# Binder notebook: a 64-residue minibinder against a phosphatase-like protein

The target is a protein-tyrosine phosphatase-like protein from the fungus Lentinula, possibly one domain of it. Nothing in this notebook was made or tested at the bench: structures and outcomes alike are computed, and every binding effect is a prediction.

Target sequence: MSHCSADQYPTPLLLACEYPSTPKNPYRPKLDALLKAGVCTFIDLTECGELSPYSNILCGRAALLGIDPATIEYHNFPIRSLPQSAESMNYVLDVLRDNEVRTRISAVHCRGGIGRTGMVIGCWLVQSGIAKDGDEALQIIAKEWCTVEKCKRFSHSPETGPQFQFVQQWMRRDRSWCASLQKAQSVV

Starting binder: MTEEEAIKLAERIIKAIAEELGKSPEEIKKKKKIYKSDGKEYALFPFTIGDNEFYIRFLAKLKK

Backbone model:
């Protein structure tokens, strides 16, 4: 029996959220909720040691929920404060594009789903062709962010000047470059 | 996907997440937005479940 959510929805749906695991709950209800909702790929932008990891239990949680663990992917692409390289962002965007092509639902997150996650959203808007440049991407994000209850506590997404500037300077990358990187990764 | 398909999918997903977290439909706060950029359409839907318990943004590229 195939997992119904990924196979039934040929939609490139991206979720951006806060870290989906809390140490205060032993079975991780947020993680389970995302899995049951059909999220197949988890992109974790947090640094090693920043938060209690969930990667080692992810496949076990999927199996307990009746989801084939082979359909679940986890990628950790830590985003540091500065300097952040274009190459590391390209890896994130490559995973998102791969999941779009495979019609899989992806979740991208950091700690709060605001700063580093906002950087990924901004670059994704440019790379996907939705925004013509980083300035337009930032305007799209700001327009949505001002309607969100969280903006009363966290006035910007992405959160910091350097994160904003990173998106502002982002230029859409050549697809052939992305294919070359995928070859190098598969050799390893 | 169409705007209607994206909305239905996002609402199905957020309801399933809220249910798993033990939250009622009334505890889901949402705002739907459709934006065009150079003739392209996309969707960005922010949701908050519970009293700031879980915050989720859905992003989708839409067909005309």
């Amino acid at each position: 029996m195939s997992h119904c959510s990924a196979d039934q929805y040929p939609t490139p749906l991206l979720l951006a959220c806060e870290y989906p695991s809390t140490p205060k709950n032993p079975y991780r209800p947020k993680l389970d909720a995302l899995l049951k909702a059909g999220v197949c790929t988890f992109i974790d932008l947090t640094e090693c040691g920043e938060l209690s990891p969930y990667s080692n239990i992810l496949c076990g949680r999927a199996a307990l929920l009746g989801i084939d663990p082979a359909t679940i992917e986890y990628h950790n692409f830590p985003i540091r404060s500065l300097p952040q390289s274009a190459e590391s962002m390209n890896y994130v965007l490559d995973v998102l594009r791969d999941n779009e092509v495979r019609t899989r639902i992806s979740a991208v997150h950091c700690r709060g789903g605001i700063g580093r996650t906002g950087m990924v959203i901004g670059c994704w808007l440019v790379q996907s062709g939705i925004a013509k440049d980083g300035d337009e991407a930032l305007q799209i994000i700001a327009k949505e962010w001002c309607t969100v209850e969280k903006c009363k506590r966290f006035s910007h997404s992405p959160e910091t000047g350097p994160q904003f500037q990173f998106v502002q300077q982002w230029m859409r990358r050549d697809r052939s470059w992305c294919a070359s990187l995928q070859k190098a990764q598969s050799v390893v | 996907m169409t705007e209607e398909e994206a909305i239905k999918l996002a609402e199905r997903i957020i309801k399933a997440i809220a249910e798993e977290l033990g939250k009622s439909p009334e505890e889901i706060k949402k705002k739907k937005k459709i934006y065009k950029s150079d003739g392209k359409e996309y969707a960005l839907f922010p949701f908050t479940i519970g009293d700031n318990e879980f915050y989720i943004r859905f992003l989708a590229k839409l067909k005309k």

## The site

The binder is one helix followed by three strands. Its helix lies against target residues P29 to A37, with I13 and I17 packing on A37 and L21 on P29 and K30. On the same helix, E20 forms a salt bridge with K36.

The binder's third strand runs beside the target strand L13 to A16. Here the backbones of R57 and L59 hydrogen-bond with those of A16 and L14. Nearby, F54 packs on C17, E18, K30 and L34, while I56 and F58 pack on L15. The first two strands reach toward I130, E144, T147, V148 and E149 of the target.

Each round changes the template, meaning the best design so far. A swap is carried forward only if the new design ranks above it.

## Round 1: L9Q with Y55H

Two swaps arrive together. L9, on the helix, packs on the target's T11 and L13. Y55, on the third strand, packs on W145, V148 and K150.

The pair is predicted to improve binding, and both swaps enter the template. Q9 still packs on T11 and L13, whereas H55 keeps only V148. Elsewhere, M1 gains L13, A16 gains A37 and L21 gains A33, while K29 loses its salt bridge with E149. Position 9 sits at a mixed spot, beside a polar threonine and a greasy leucine, which may be why a polar glutamine can serve there. The round cannot say which swap helps.

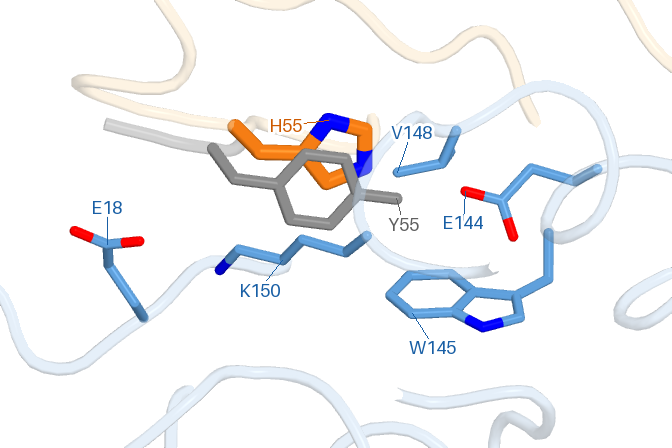
Y55H in close-up, with the old side chain gray, the new one orange and target residues E18, E144, W145, V148 and K150 blue. Here and below, any dashes link polar atoms that lie close in one sampled model; some don't hold up in repeat predictions, and the text doesn't count them.

## Round 2: L21M

L21 sits toward the end of the helix and now packs on P29, K30 and A33 of the target. The swap exchanges one greasy side chain for another that is longer and more flexible.

L21M is predicted to be tolerated, with no real change, so the template keeps L21. M21 packs on the same three residues, and the likely reason for the even result is that the hydrophobic character is preserved.

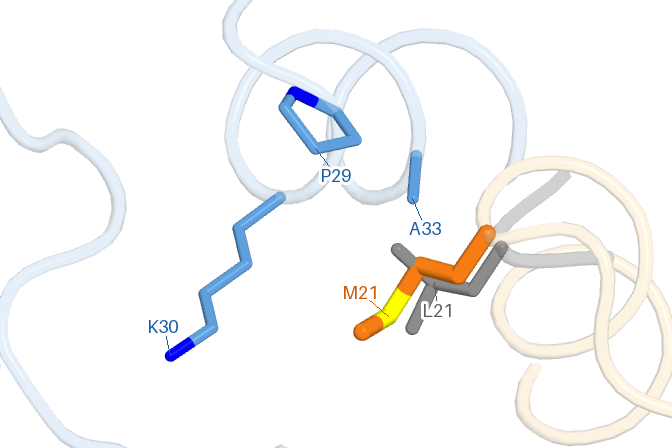
L21M in close-up, with target residues P29, K30 and A33.

## Round 3: L21E

The same leucine is swapped again, this time for a negatively charged glutamate. The target surface under it is the same: P29, K30 and A33.

By the score this design is far inferior, and the template stands. E21 only grazes K30, and its contacts with P29 and A33 are gone. R57 also loses its hydrogen bond to S157. A charged side chain probably cannot replace the greasy packing on proline and alanine, even with a lysine close by.

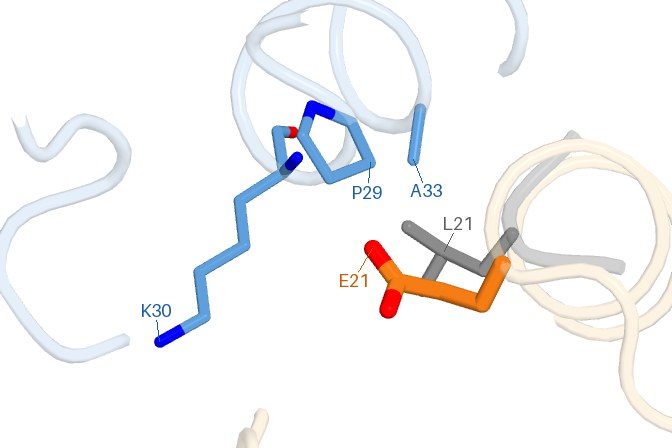
L21E in close-up, with target residues P29, K30 and A33.

## Round 4: L59Y

L59, on the third strand, pairs through its backbone with L14. Its side chain packs on L14, I121 and W124 of the target. Tyrosine brings an aromatic ring and a hydroxyl group.

The swap is predicted to be neutral, and L59 stays in the template. Y59 keeps every contact of the leucine and adds packing and a hydrogen bond to E144. In exchange, P46 lets go of E144, H55 of V148 and M1 of L13. The gains and losses may roughly cancel.

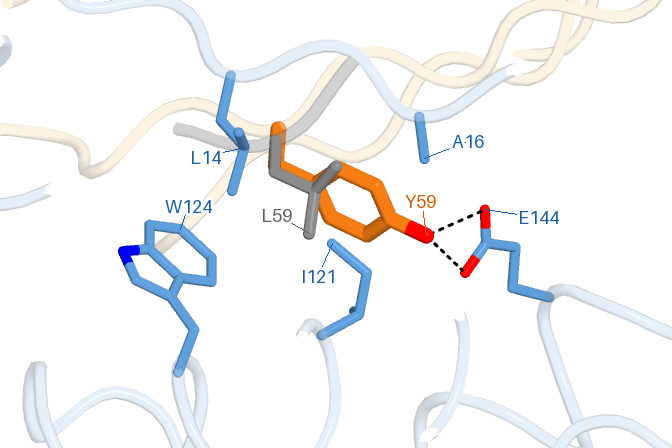
L59Y in close-up, with target residues L14, A16, I121, W124 and E144.

## Round 5: R57S with L59F

Both swaps are on the third strand. R57 is the busier residue: besides its backbone pairing with A16, it forms a salt bridge with E144, hydrogen-bonds to S157 and to the backbone of G113, and packs on A16, I121, E144 and W145. L59 makes the contacts described in Round 4.

Together the swaps are expected to hurt binding, and neither is kept. S57 retains only the backbone pairing with A16, while F59 holds all the contacts of the leucine. The short, uncharged serine cannot replace the salt bridge, which is a plausible cause, but the two swaps are not separated here.

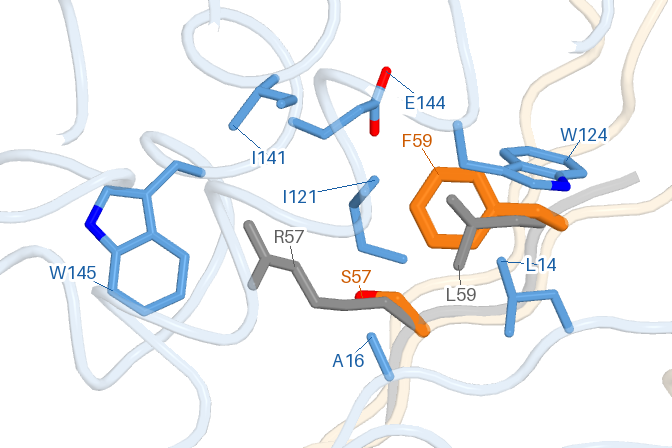
R57S and L59F in close-up, with target residues L14, A16, I121, W124, I141, E144 and W145.

## Round 6: A16F with E53K

A16 is a small helix residue that packs on the target's A37. E53 opens the third strand, where its backbone hydrogen-bonds to K30. One swap adds a large aromatic ring, and the other reverses a charge.

The pair is predicted to be severely damaging, and the template is unchanged. The model settles on no reliable placement for this design, so there are no new contacts to read. Phenylalanine may be too big for the space beside A37, and a lysine near K30 may be repelled, but the round cannot tell these apart.

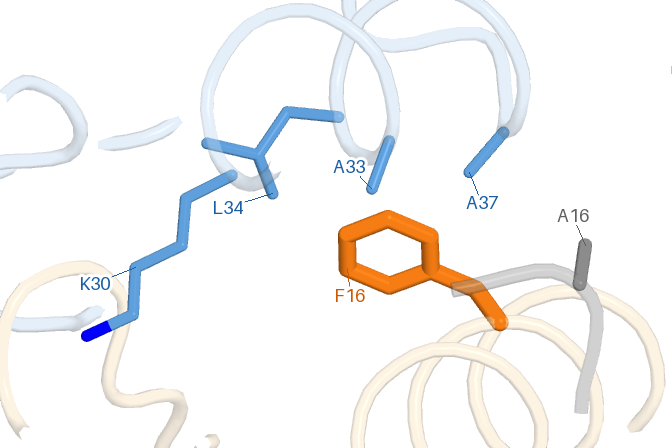
A16F laid onto the earlier design's pose, with target residues K30, A33, L34 and A37.

## Round 7: A10F

A10, near the start of the helix, makes only slight contact with the target's L13. The swap puts a large aromatic side chain in its place.

A10F is predicted to impair binding, and A10 remains. F10 finds no lasting contact with the target. Other residues shift both ways: K29 regains its salt bridge with E149 and Y35 packs on I140, while N52 leaves E149 and K61 leaves S128. The added bulk evidently earns nothing here, though the contacts do not fully explain the loss.

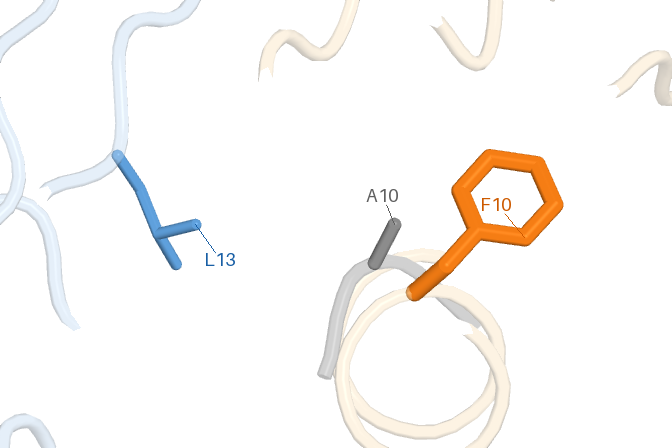
A10F in close-up, with target residue L13.

## Round 8: F58I

F58, on the third strand, packs on L13 and L15 of the target. Isoleucine is also greasy, but smaller and not aromatic.

This swap is predicted to be advantageous, and I58 joins the template. It still packs on both leucines. Y42 gains a contact with L125, and R57 no longer packs on A16. A compact aliphatic side chain may simply fit better against two leucines than a flat ring does.

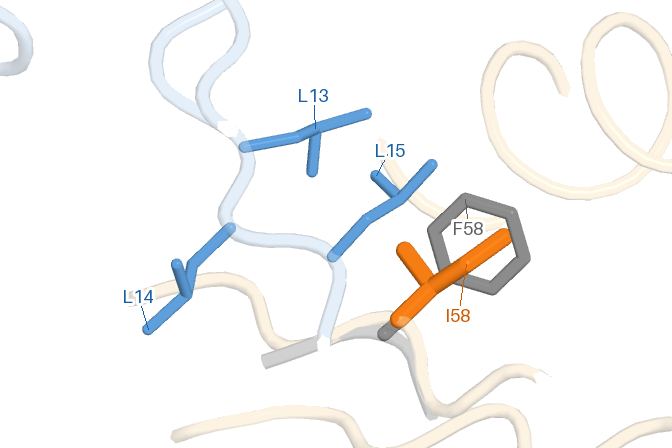
F58I in close-up, with target residues L13, L14 and L15.

## Round 9: Y35R

Y35, on the first strand, lies at the edge of the interface, lightly touching I140, K143 and E144 of the target. Arginine replaces its ring with a long, positively charged chain.

The swap is predicted to be highly damaging, and Y35 is retained. With no dependable pose for the variant, its contacts cannot be described. Positive charge near K143 may count against it, although E144 is close too, so the reason stays open.

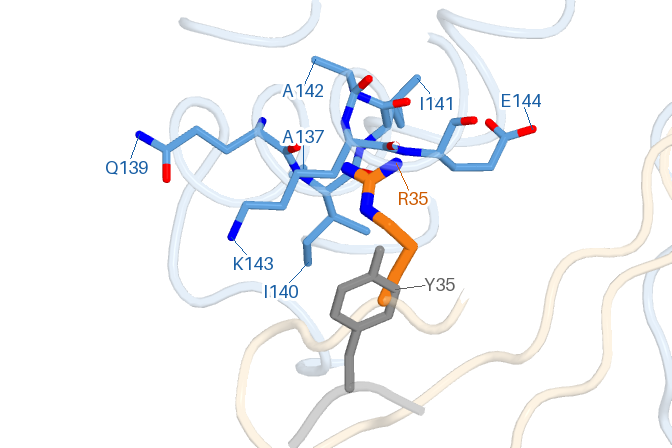
Y35R laid onto the earlier design's pose, with target residues A137, Q139, I140, I141, A142, K143 and E144.

## Round 10: E20D

E20, on the helix, forms a salt bridge with the target's K36 and packs on D32, A33 and K36. It also lies close to D32, which carries the same charge. Aspartate keeps the charge on a shorter chain.

E20D is inferior by the score, and the template keeps E20. D20 preserves the salt bridge and gains a hydrogen bond to the backbone of A33, but it no longer packs on D32. These contacts do not clearly explain the drop; the shorter reach is the one plain difference.

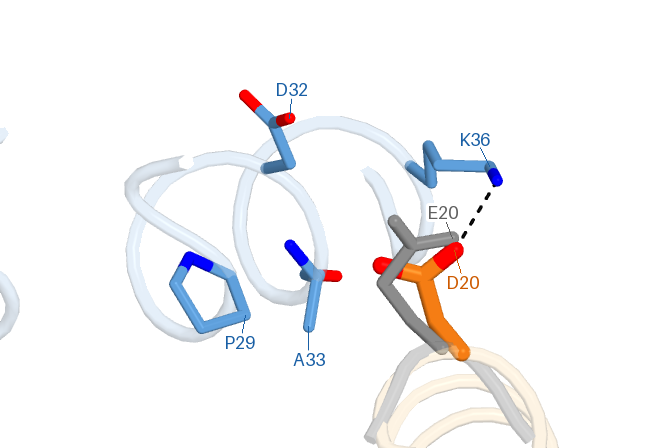
E20D in close-up, with target residues P29, D32, A33 and K36.

## Round 11: Q9R with R57Q

Q9 currently packs on T11. R57 forms its salt bridge with E144, hydrogen-bonds to the backbone of G113, packs on I121, E144 and W145, and pairs through its backbone with A16. One swap adds a positive charge on the helix, and the other removes one from the third strand.

The combination is expected to hurt binding badly, and both original residues stay. The binder's pose shifts. R9 only skims P10 and T11, and Q57 is left with the backbone pairing alone. Uncharged glutamine cannot form the salt bridge with E144, a likely part of the loss, though R9 may contribute.

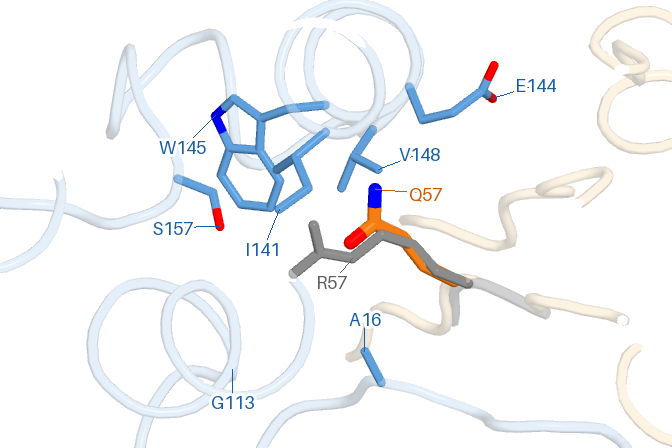
R57Q in close-up, with target residues A16, G113, I141, E144, W145, V148 and S157.

## Round 12: K33R

K33, on the first strand, just reaches the target's T147. The swap keeps the positive charge but changes the group that carries it.

K33R is predicted to be tolerated, making no meaningful difference, so K33 stays. R33 makes light contact with K143, E144 and T147. Small changes elsewhere go both ways. With the charge preserved and contact slight in both versions, a flat result is reasonable.

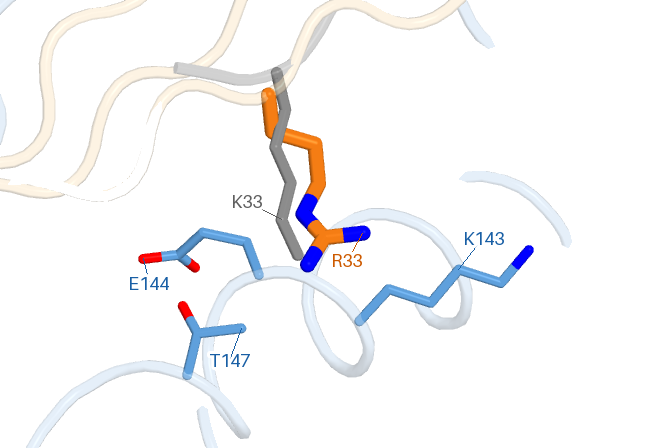
K33R in close-up, with target residues K143, E144 and T147.

## Round 13: L21V

Position 21 returns, with L21 packing on P29 and K30. Valine is greasy as well, but shorter.

The swap is predicted to impair binding, and the leucine holds its place. V21 has only a faint contact with A33 and none with P29 or K30. The shorter side chain probably cannot reach far enough.

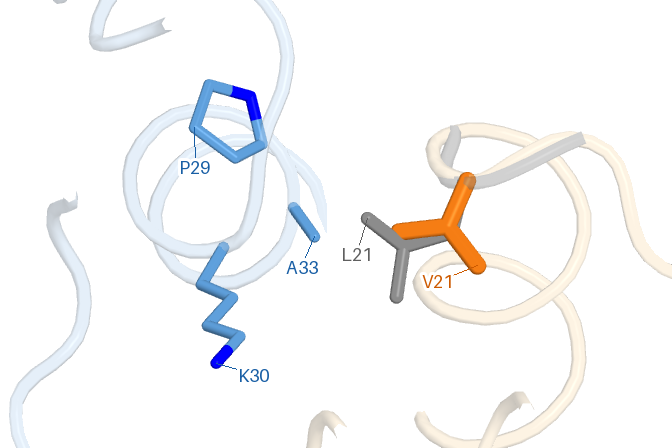
L21V in close-up, with target residues P29, K30 and A33.

## Round 14: D38N

D38 lies in the loop between the first two strands and slightly touches the target's K132. Asparagine is nearly the same size but has no charge.

D38N is superior by the score, and N38 enters the template. It packs on K132 more fully than the aspartate did, and P46 gains V148. Charge alone would have favored aspartate beside a lysine, so the closer packing is the better clue, and the cause remains uncertain.

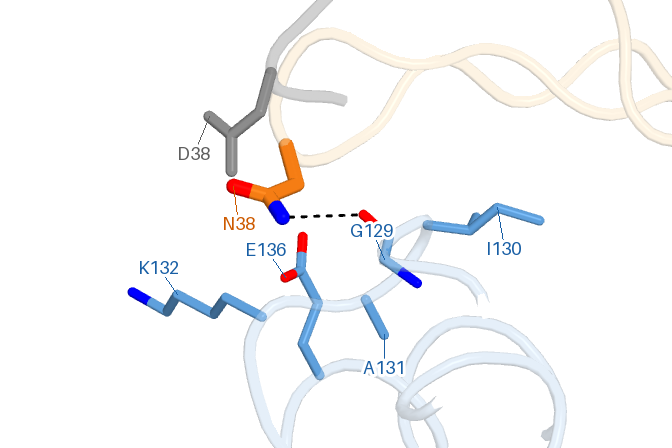
D38N in close-up, with target residues G129, I130, A131, K132 and E136.

## Round 15: I13V

I13, on the helix, packs on L15 and A37 of the target. Valine is the same kind of side chain, one carbon smaller.

Binding is predicted to suffer, and I13 stays. V13 touches L13, L15, A37 and I105 only lightly. K29 loses its salt bridge with E149, and P46 loses V148. The smaller side chain probably fills the space less well.

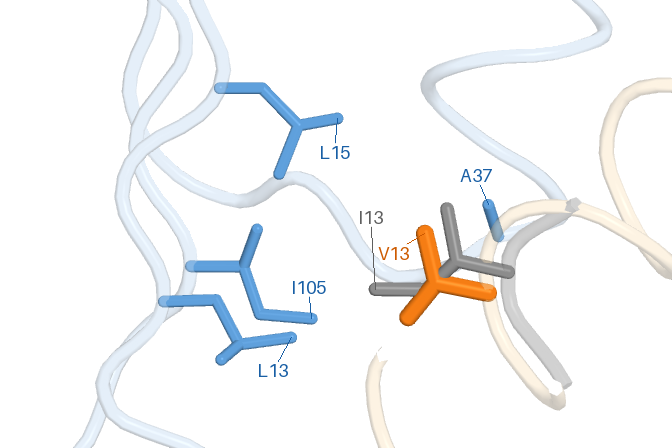
I13V in close-up, with target residues L13, L15, A37 and I105.

## The final design

The best design carries L9Q, Y55H, F58I and D38N, and is predicted to bind far better than the starting one.

Final binder: MTEEEAIKQAERIIKAIAEELGKSPEEIKKKKKIYKSNGKEYALFPFTIGDNEFHIRILAKLKK

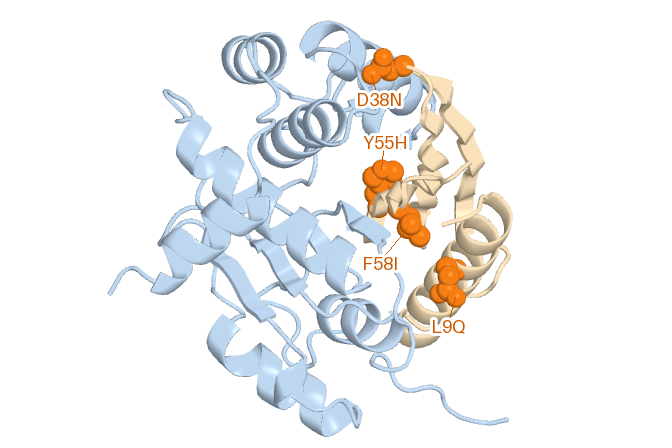
The whole final complex, with the target pale blue, the binder pale orange and the side chains that differ from the start shown as orange spheres.

## What this target wants from a binder

The predictions favor a greasy helix face against P29 to A37. Position 21 needs a long hydrophobic side chain: leucine and methionine serve equally, valine falls short, and glutamate fails badly. Position 13 favors isoleucine over valine. At position 20, glutamate is preferred to aspartate, even though both reach K36.

On the third strand, isoleucine suits position 58, against L13 and L15. Position 59 accepts leucine or tyrosine; phenylalanine was tried only alongside R57S. Arginine at 57 looks valuable for its salt bridge with E144, since both designs without it fall back, but each also carried a second swap.

At the edges, asparagine is favored at 38, and lysine or arginine will do at 33. Glutamine at 9 and histidine at 55 are supported only as a pair.

The predictions advise against a large ring at position 10 and arginine at 35. Phenylalanine at 16 and lysine at 53 are a poor combination, with the blame unassigned. The broader lesson is to match size and greasiness where the target is greasy, and to keep the charged partners of K36 and E144.